Editing a minibinder against an actinomycete ATP-binding protein

The target is an ATP-binding protein from Actinomycetes, or possibly one domain of it. The site is a mostly helical surface, with some loop residues, where charged side chains lie among aliphatic and aromatic ones.

Target sequence: MTQPGLDITFVTEDLYTLRASVAAHAAEFGLADPGLSRLLVVATELATNAIRHGGGSGRLRLWRADGAVYCEVSDEGTGIADPGNAGTQRVPLSEQGGRGLWVVRQFTDAFDISGGPSGAVVTVKIFI

Starting binder: MTKKEIKEVVKLAKKFLKEVGELSNEAAIYKAEKFIDEIDDYIEDNPNPDHDIIKAYSALLILYHGRERVQERMEREAAAQ

Backbone model:
């Protein structure tokens, strides 16, 4: 029995622990640097967005499929307005919101946002 | 921004990260923000940054996102004295 994907719930205090879990599982899937380092940035920004948007917690899933690592972060917040344009433009740190998804788009090979009034789901892909 | 310039930014950011374990004052927060903004500028025009740049950026982001928890702890400790 090989190792299954990662599926965990996280809260604000867990960012260092979350990063360590993502790194270990992604390395097990065969993702190496720079992709591994890119994924760690992505997971950090997605988790932060979920915590701030989703009421202090979120869920992260990590799996390997079709020569890629997939990372999915979900929350139970109000969703993302205009998902087709979310993160398409850089927003300075000094402004509220939006910057994290811009970063995620820069570091991933595919990006998808879905969800409705009960929360957002952001799924990314990084080729191995 | 040139490759030489971003390498210098990353070098200084790594030194900052070693000297500052947490963002416990406004000057440290401002400095972290400046490093992040400079790396953002580079990434915008250079979508495949070197591994070293990505690692420093990741460390800065983790440090920055933890700043509110640090402030809350310091306020509790100050009130207890």
């Amino acid at each position: 029995m090989t190792q299954p994907g990662l599926d965990i719930t996280f809260v604000t205090e867990d960012l260092y622990t979350l990063r360590a879990s993502v790194a270990a599982h992604a390395a097990e899937f065969g993702l190496a640097d720079p992709g591994l380092s890119r994924l760690l940035v992505v997971a950090t920004e997605l988790a932060t967005n979920a915590i701030r948007h989703g009421g202090g917690s979120g869920r992260l899933r990590l799996w390997r499929a079709d020569g890629a690592v997939y990372c999915e972060v979900s929350d139970e917040g109000t969703g993302i307005a205009d998902p087709g344009n979310a993160g398409t433009q850089r927003v300075p740190l000094s402004e509220q919101g939006g910057r994290g998804l811009w970063v995620v788009r820069q570091f991933t090979d595919a990006f998808d946002i879905s969800g409705g009034p009960s929360g957002a789901v952001v799924t990314v892909k990084i080729f191995i | 921004m040139t490759k030489k310039e971003i390498k210098e930014v990353v070098k200084l950011a790594k030194k900052f990260l070693k000297e500052v374990g947490e963002l416990s004052n406004e000057a440290a927060i401002y400095k972290a923000e400046k490093f992040i903004d400079e790396i953002d500028d580079y990434i915008e025009d250079n979508p495949n940054p070197d591994h070293d740049i990505i690692k420093a950026y990741s460390a800065l982001l983790i440090l920055y996102h933890g700043r509110e928890r640090v402030q809350e702890r310091m306020e509790r400790e100050a009130a207890a004295q």

The binder has 81 residues and meets the target through its second and third helices and the loop between them. All structures and binding effects here are computed, and none is measured. Each step edits the reference, meaning the best design so far, and is compared with it.

Step 1. The E44D and H65A mutant looks like a large step backward in predicted binding. In the reference, binder E44 forms a salt bridge with target R90 and rests against W102, while binder H65 hydrogen-bonds to target E45 and touches T48. The variant cannot be placed reliably. Shorter side chains may fall short of these partners, but either edit could be responsible.

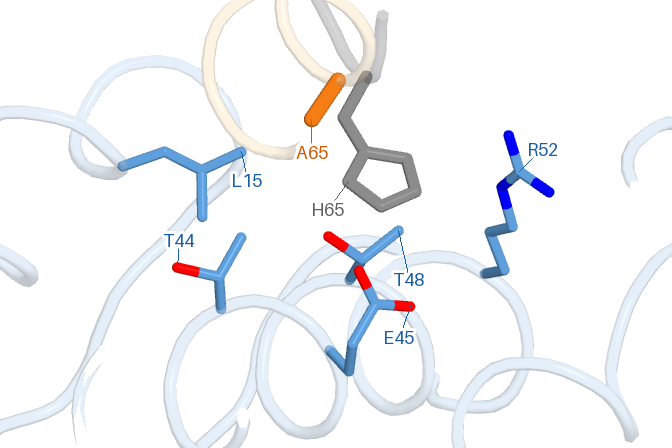
H65A near target E45 and T48, with the old side chain gray, the new one orange and target residues blue. Dashes in these pictures mark polar contacts in a single prediction; some don't hold up in repeat predictions, and the text doesn't count them.

Step 2. The D40A and I54P variant is predicted to lower affinity sharply. Binder A40 contacts target R90 but cannot keep the aspartate's salt bridge to R99. In the binder's third helix, P54 keeps target S37 and trades R38 for F107, while binder Y57 and H65 lose their hydrogen bonds to the target. Proline lacks a backbone amide hydrogen and may distort the helix, though its effect is not isolated.

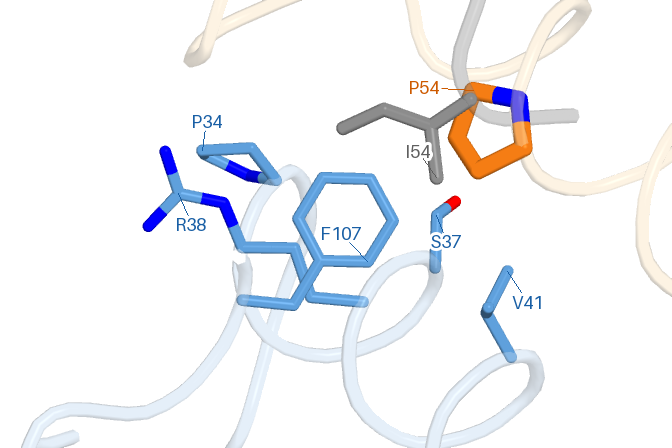
I54P near target S37, R38 and F107.

Step 3. With H51L and A59K, the binder is modelled to engage the target far more strongly than the reference. Binder L51 gives up the histidine's hydrogen bond to target D33 but lies against both D33 and P34, and binder K55 gains a salt bridge to D33. Position 59 has no lasting target contact before or after. Nonpolar contact with the proline and the new charge pair may explain the gain, though the edits are not tested apart. Both carry forward.

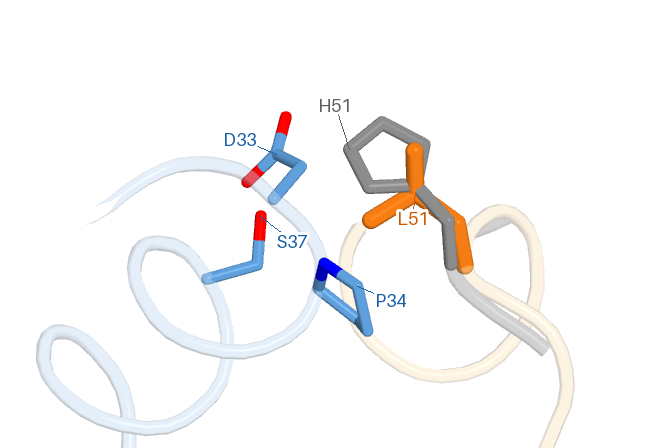
H51L near target D33, P34 and S37.

Step 4. S58D looks like an improvement in predicted binding. Binder S58 hydrogen-bonds to target R19, whereas D58 forms a salt bridge with it and also touches V41. A short acid suits the positive arginine, which probably outweighs the lost contact between binder I62 and target L15. The edit joins the reference.

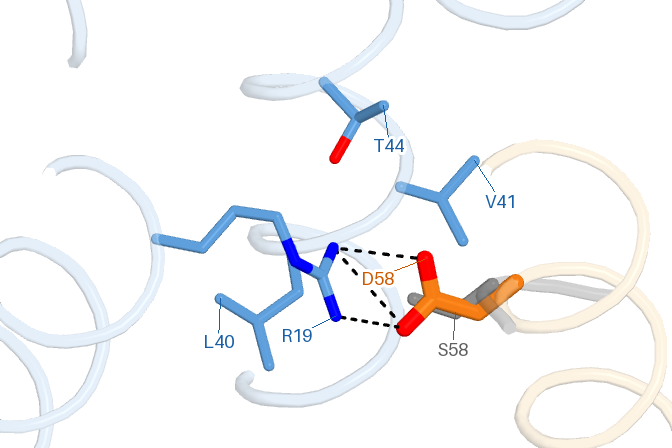
S58D near target R19 and V41.

Step 5. L51R is predicted to be strongly affinity-lowering. Binder L51 lies against target D33 and P34, but the arginine variant has no dependable placement. A nearby acid does not guarantee a useful salt bridge, and this spot may favor a more compact side chain.

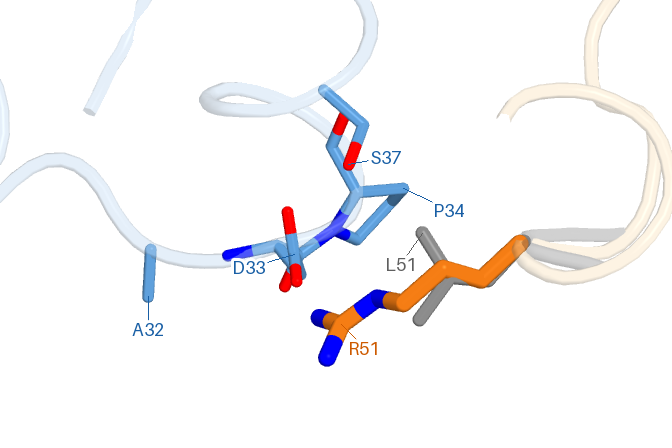
L51R, laid onto the earlier design's pose, near target D33 and P34.

Step 6. The I62Y and G66E variant is expected to bind more strongly than the reference. Binder I62 touches target Y16, R19 and T44; the tyrosine keeps Y16 and R19 and reaches L15 instead of T44. Binder position 66 has no persistent target contact in either form. The ring may cover this patch better, and glutamate generally favors a helix more than glycine does, so either could contribute. Both edits enter the reference.

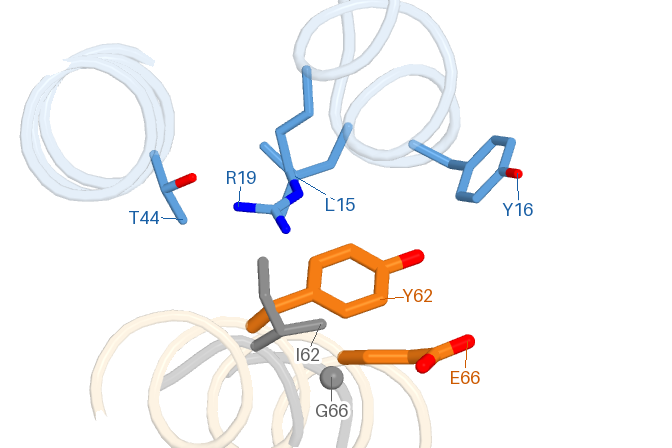
I62Y and G66E, with target L15, Y16, R19 and T44.

Step 7. The D37F and D40R mutant looks like a wash in the prediction. Binder position 37 only grazes the target, first at L93 and then at R99. Binder R40 gives up the aspartate's contacts with target R90 and W102 and switches its salt bridge from R99 to E45. Binder Y57 likewise moves its hydrogen bond from target R99 to E45. The new pairings may offset the lost ones, and the reference stays.

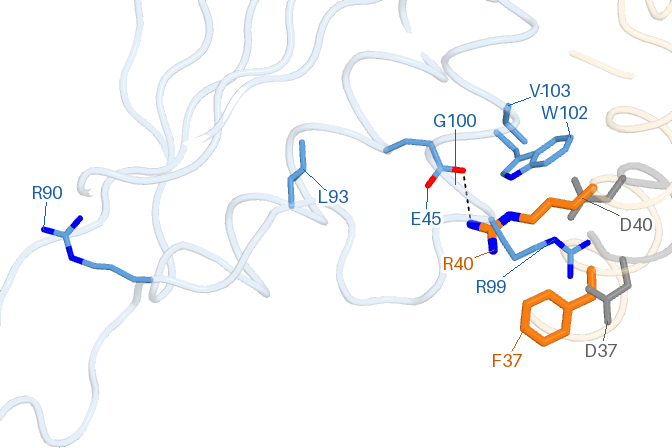
D37F and D40R, with target E45, R90, L93, R99 and W102.

Step 8. D58M is predicted to reduce affinity greatly. Binder M58 lies against target L40 and V41 but cannot form the salt bridge to R19, and binder Y57 loses its hydrogen bond to target R99. Added nonpolar contact and a new bridge from binder D37 to target R99 apparently do not compensate.

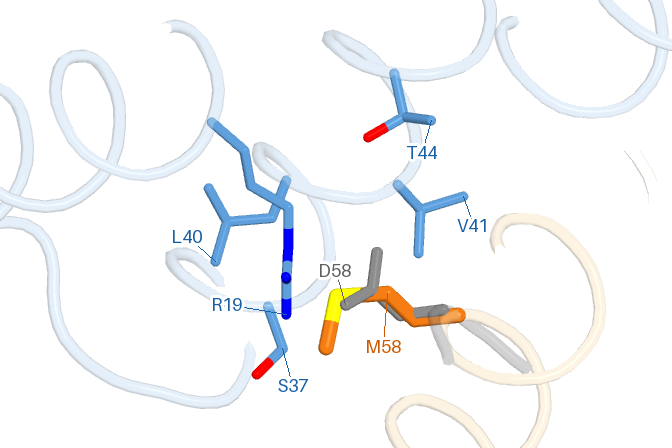
D58M near target R19, L40 and V41.

Step 9. With I36Y and L61H, modelled binding is much weaker than the reference's. Binder position 36 still touches target L93, and H61 adds a hydrogen bond to target E45, which the leucine only rests against. Elsewhere, binder D40, P49 and Y62 lose contact with target W102, F107 and Y16, respectively. The new rings may disturb the wider fit, but neither can be blamed alone.

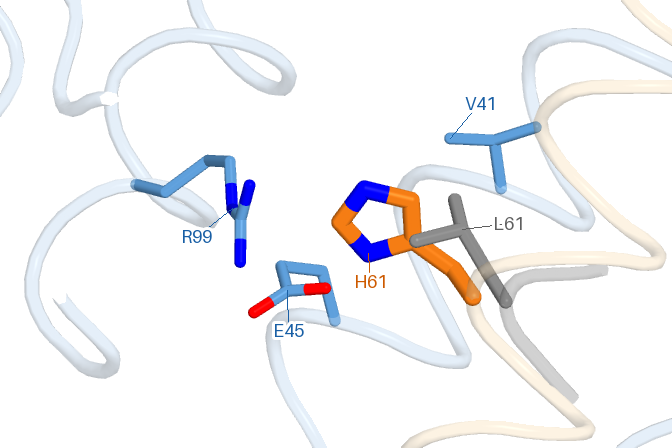
L61H near target V41, E45 and R99.

Step 10. The D58S and Y62I mutant looks like a step backward in predicted binding. Both binder positions return to their starting residues, while E66 remains. Binder S58 exchanges the salt bridge with target R19 for a hydrogen bond and loses V41, while I62 keeps the tyrosine's partners and adds target T44. The decline agrees with step 4 and does not isolate the tyrosine's value.

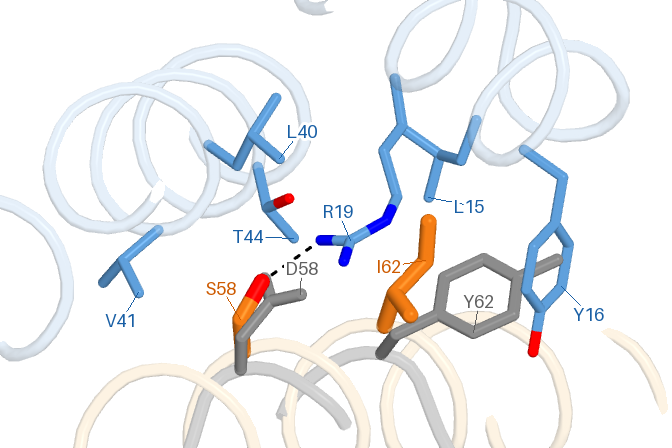
D58S and Y62I, with target L15, Y16, R19, V41 and T44.

Step 11. The D58Y and H65L variant is predicted to lower affinity steeply. It removes both the binder's salt bridge to target R19 and its histidine hydrogen bond to target E45, and no trustworthy bound arrangement emerges. Leaving these charges without their partners is a plausible cause, with each edit's share unknown.

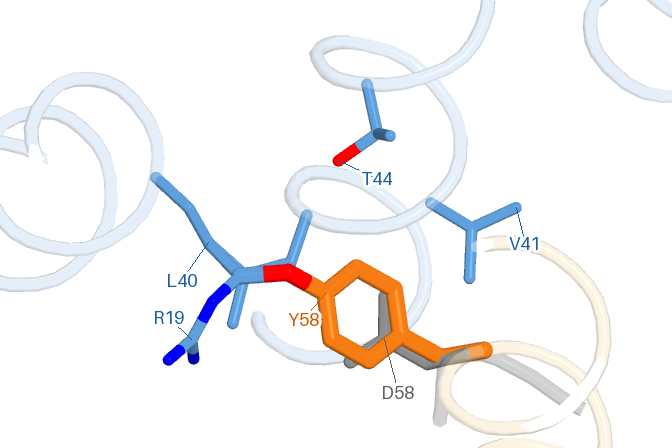
D58Y near target R19, L40 and V41.

Step 12. With D58Y and Y62E, the binder is expected to hold the target far less strongly than the reference does. Binder Y58 lies against target R19, L40 and V41. Binder E62 takes over the salt bridge to R19 but lacks the tyrosine's contacts with target L15 and Y16, and binder P49 and I54 lose target F107. Moving the acid one helical turn apparently cannot replace the original arrangement.

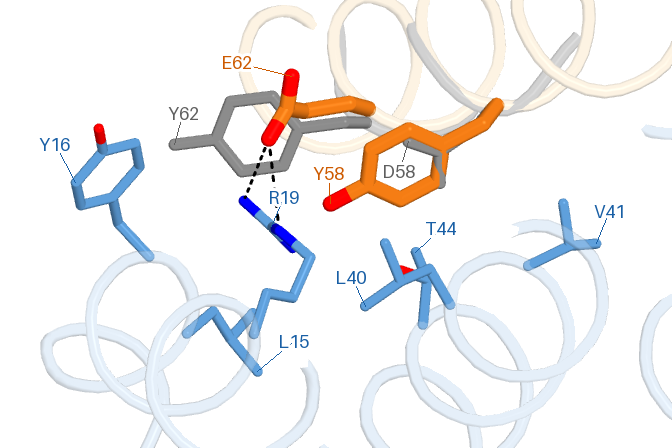
D58Y and Y62E, with target L15, Y16, R19, L40 and V41.

Step 13. The E33F and Y57K mutant looks like a major setback in predicted binding. Binder position 33 touches target L93 in both forms. Binder Y57 nestles against target V41, V103 and F107 and hydrogen-bonds to R99, whereas K57 makes no sustained contact and the binder shifts position. Lysine is a poor match for nonpolar residues beside an arginine, making it the likelier cause, though it is not tested alone.

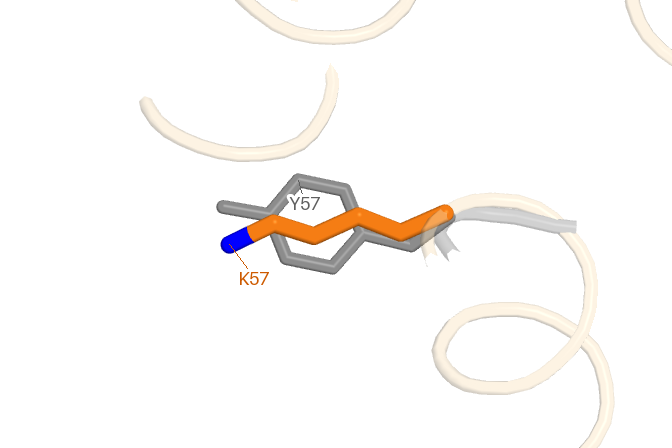
Y57K, with the old binder laid onto the new pose and no target residue close enough to draw.

Step 14. I36E is predicted to be heavily affinity-lowering. Binder E36 keeps the isoleucine's contact with target L93 and adds a hydrogen bond to its backbone and a salt bridge to R99. However, binder P47 and N48 lose their hydrogen bonds to target R38. The local gains may come at the expense of the fit elsewhere.

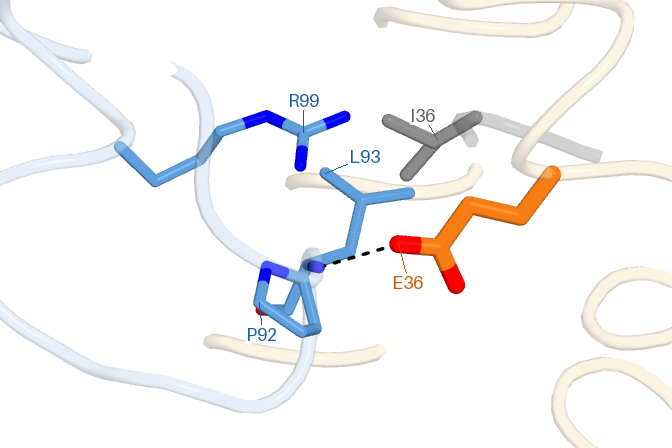
I36E, with the old binder laid onto the new pose, near target P92, L93 and R99.

Step 15. The D58K variant is modelled to bind far less strongly than the reference. A positive side chain replaces the binder acid that pairs with target R19, and the complex can no longer be placed with confidence. Repulsion and added length are both plausible causes.

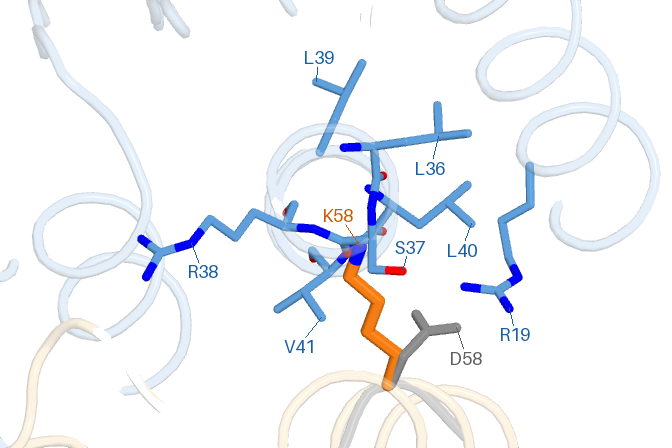
D58K, laid onto the earlier design's pose, near target R19, L40 and V41.

Step 16. N48S looks like a wash for predicted binding. In the binder's loop, N48 hydrogen-bonds to target R38, while the shorter serine only brushes it. That bond seems to contribute little alone, so its loss probably does not explain step 14. The reference keeps N48.

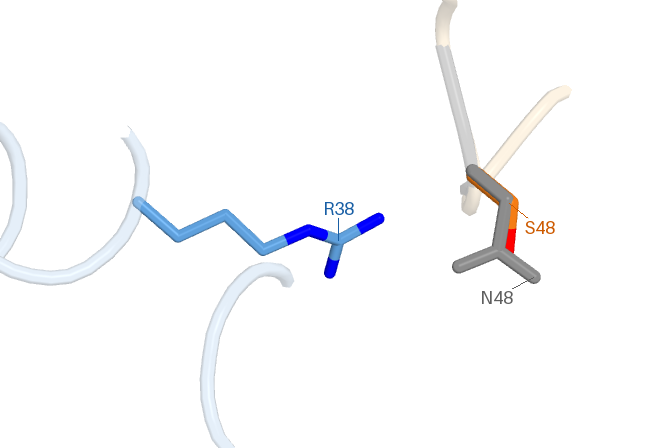
N48S near target R38.

Step 17. The D40Q and Y57F variant is predicted to preserve affinity. Binder Q40 keeps target W102 but loses R90 and the salt bridge to R99. Binder F57 loses the hydrogen bond to target R99 but retains V41, V103 and F107, and binder E72 gains a salt bridge to target R52. Alongside step 13, this suggests that the ring at 57 matters more than its hydroxyl. The reference is unchanged.

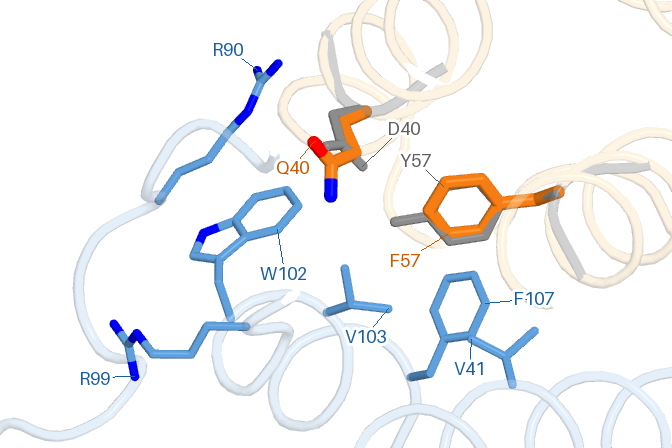
D40Q and Y57F, with target V41, R90, R99, W102, V103 and F107.

Step 18. With D41E and I54W, computed binding is far weaker than the reference's. Binder E41 only skims target R90, with which the aspartate forms a salt bridge. Binder W54 keeps target R38 and F107 and trades S37 for V41, while the binder's loop loses its hydrogen bonds to R38. The bulky ring may crowd this region, but the lost bridge could matter too.

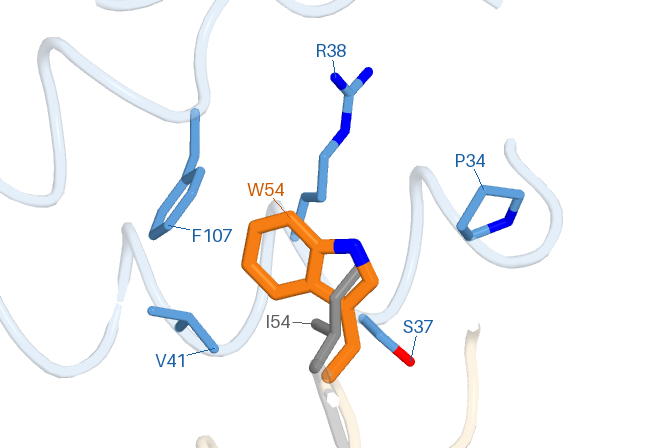
I54W near target S37, R38, V41 and F107.

The best design overall is the one from step 6, carrying H51L, S58D, A59K, I62Y and G66E. Its interface is confidently modelled, and it is predicted to bind far better than the starting binder.

Final binder: MTKKEIKEVVKLAKKFLKEVGELSNEAAIYKAEKFIDEIDDYIEDNPNPDLDIIKAYDKLLYLYHERERVQERMEREAAAQ

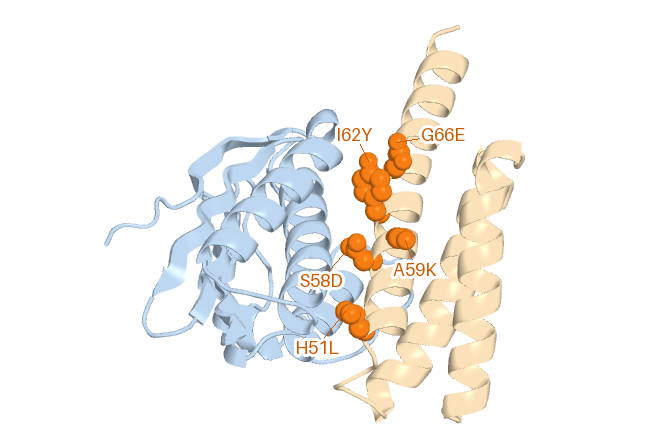
The final complex, with the target pale blue, the binder pale orange and side chains that differ from the start shown as orange spheres.

Against this target, the predictions most clearly favor a short acid at binder position 58, facing target R19. Along the same binder helix, they favor an aromatic ring at 57 against target V41, V103 and F107, and leucine at 51 against target D33 and P34, with binder K55 pairing with D33. With less certainty, because these positions change only alongside others, they favor binder I54 near target R38, L61 and H65 at target E45, and Y62 over target L15, Y16 and R19.

On the binder's second helix, the predictions favor keeping I36 against target L93 and, more tentatively, the acids D41 and E44 at target R90. Binder positions 37, 40 and 48 appear more forgiving. They disfavor long or positive side chains at binder position 58, arginine at 51 and glutamate at 36, and probably lysine at 57 and proline or tryptophan at 54. An added hydrogen bond or salt bridge is no assurance of better predicted binding when contacts elsewhere are lost.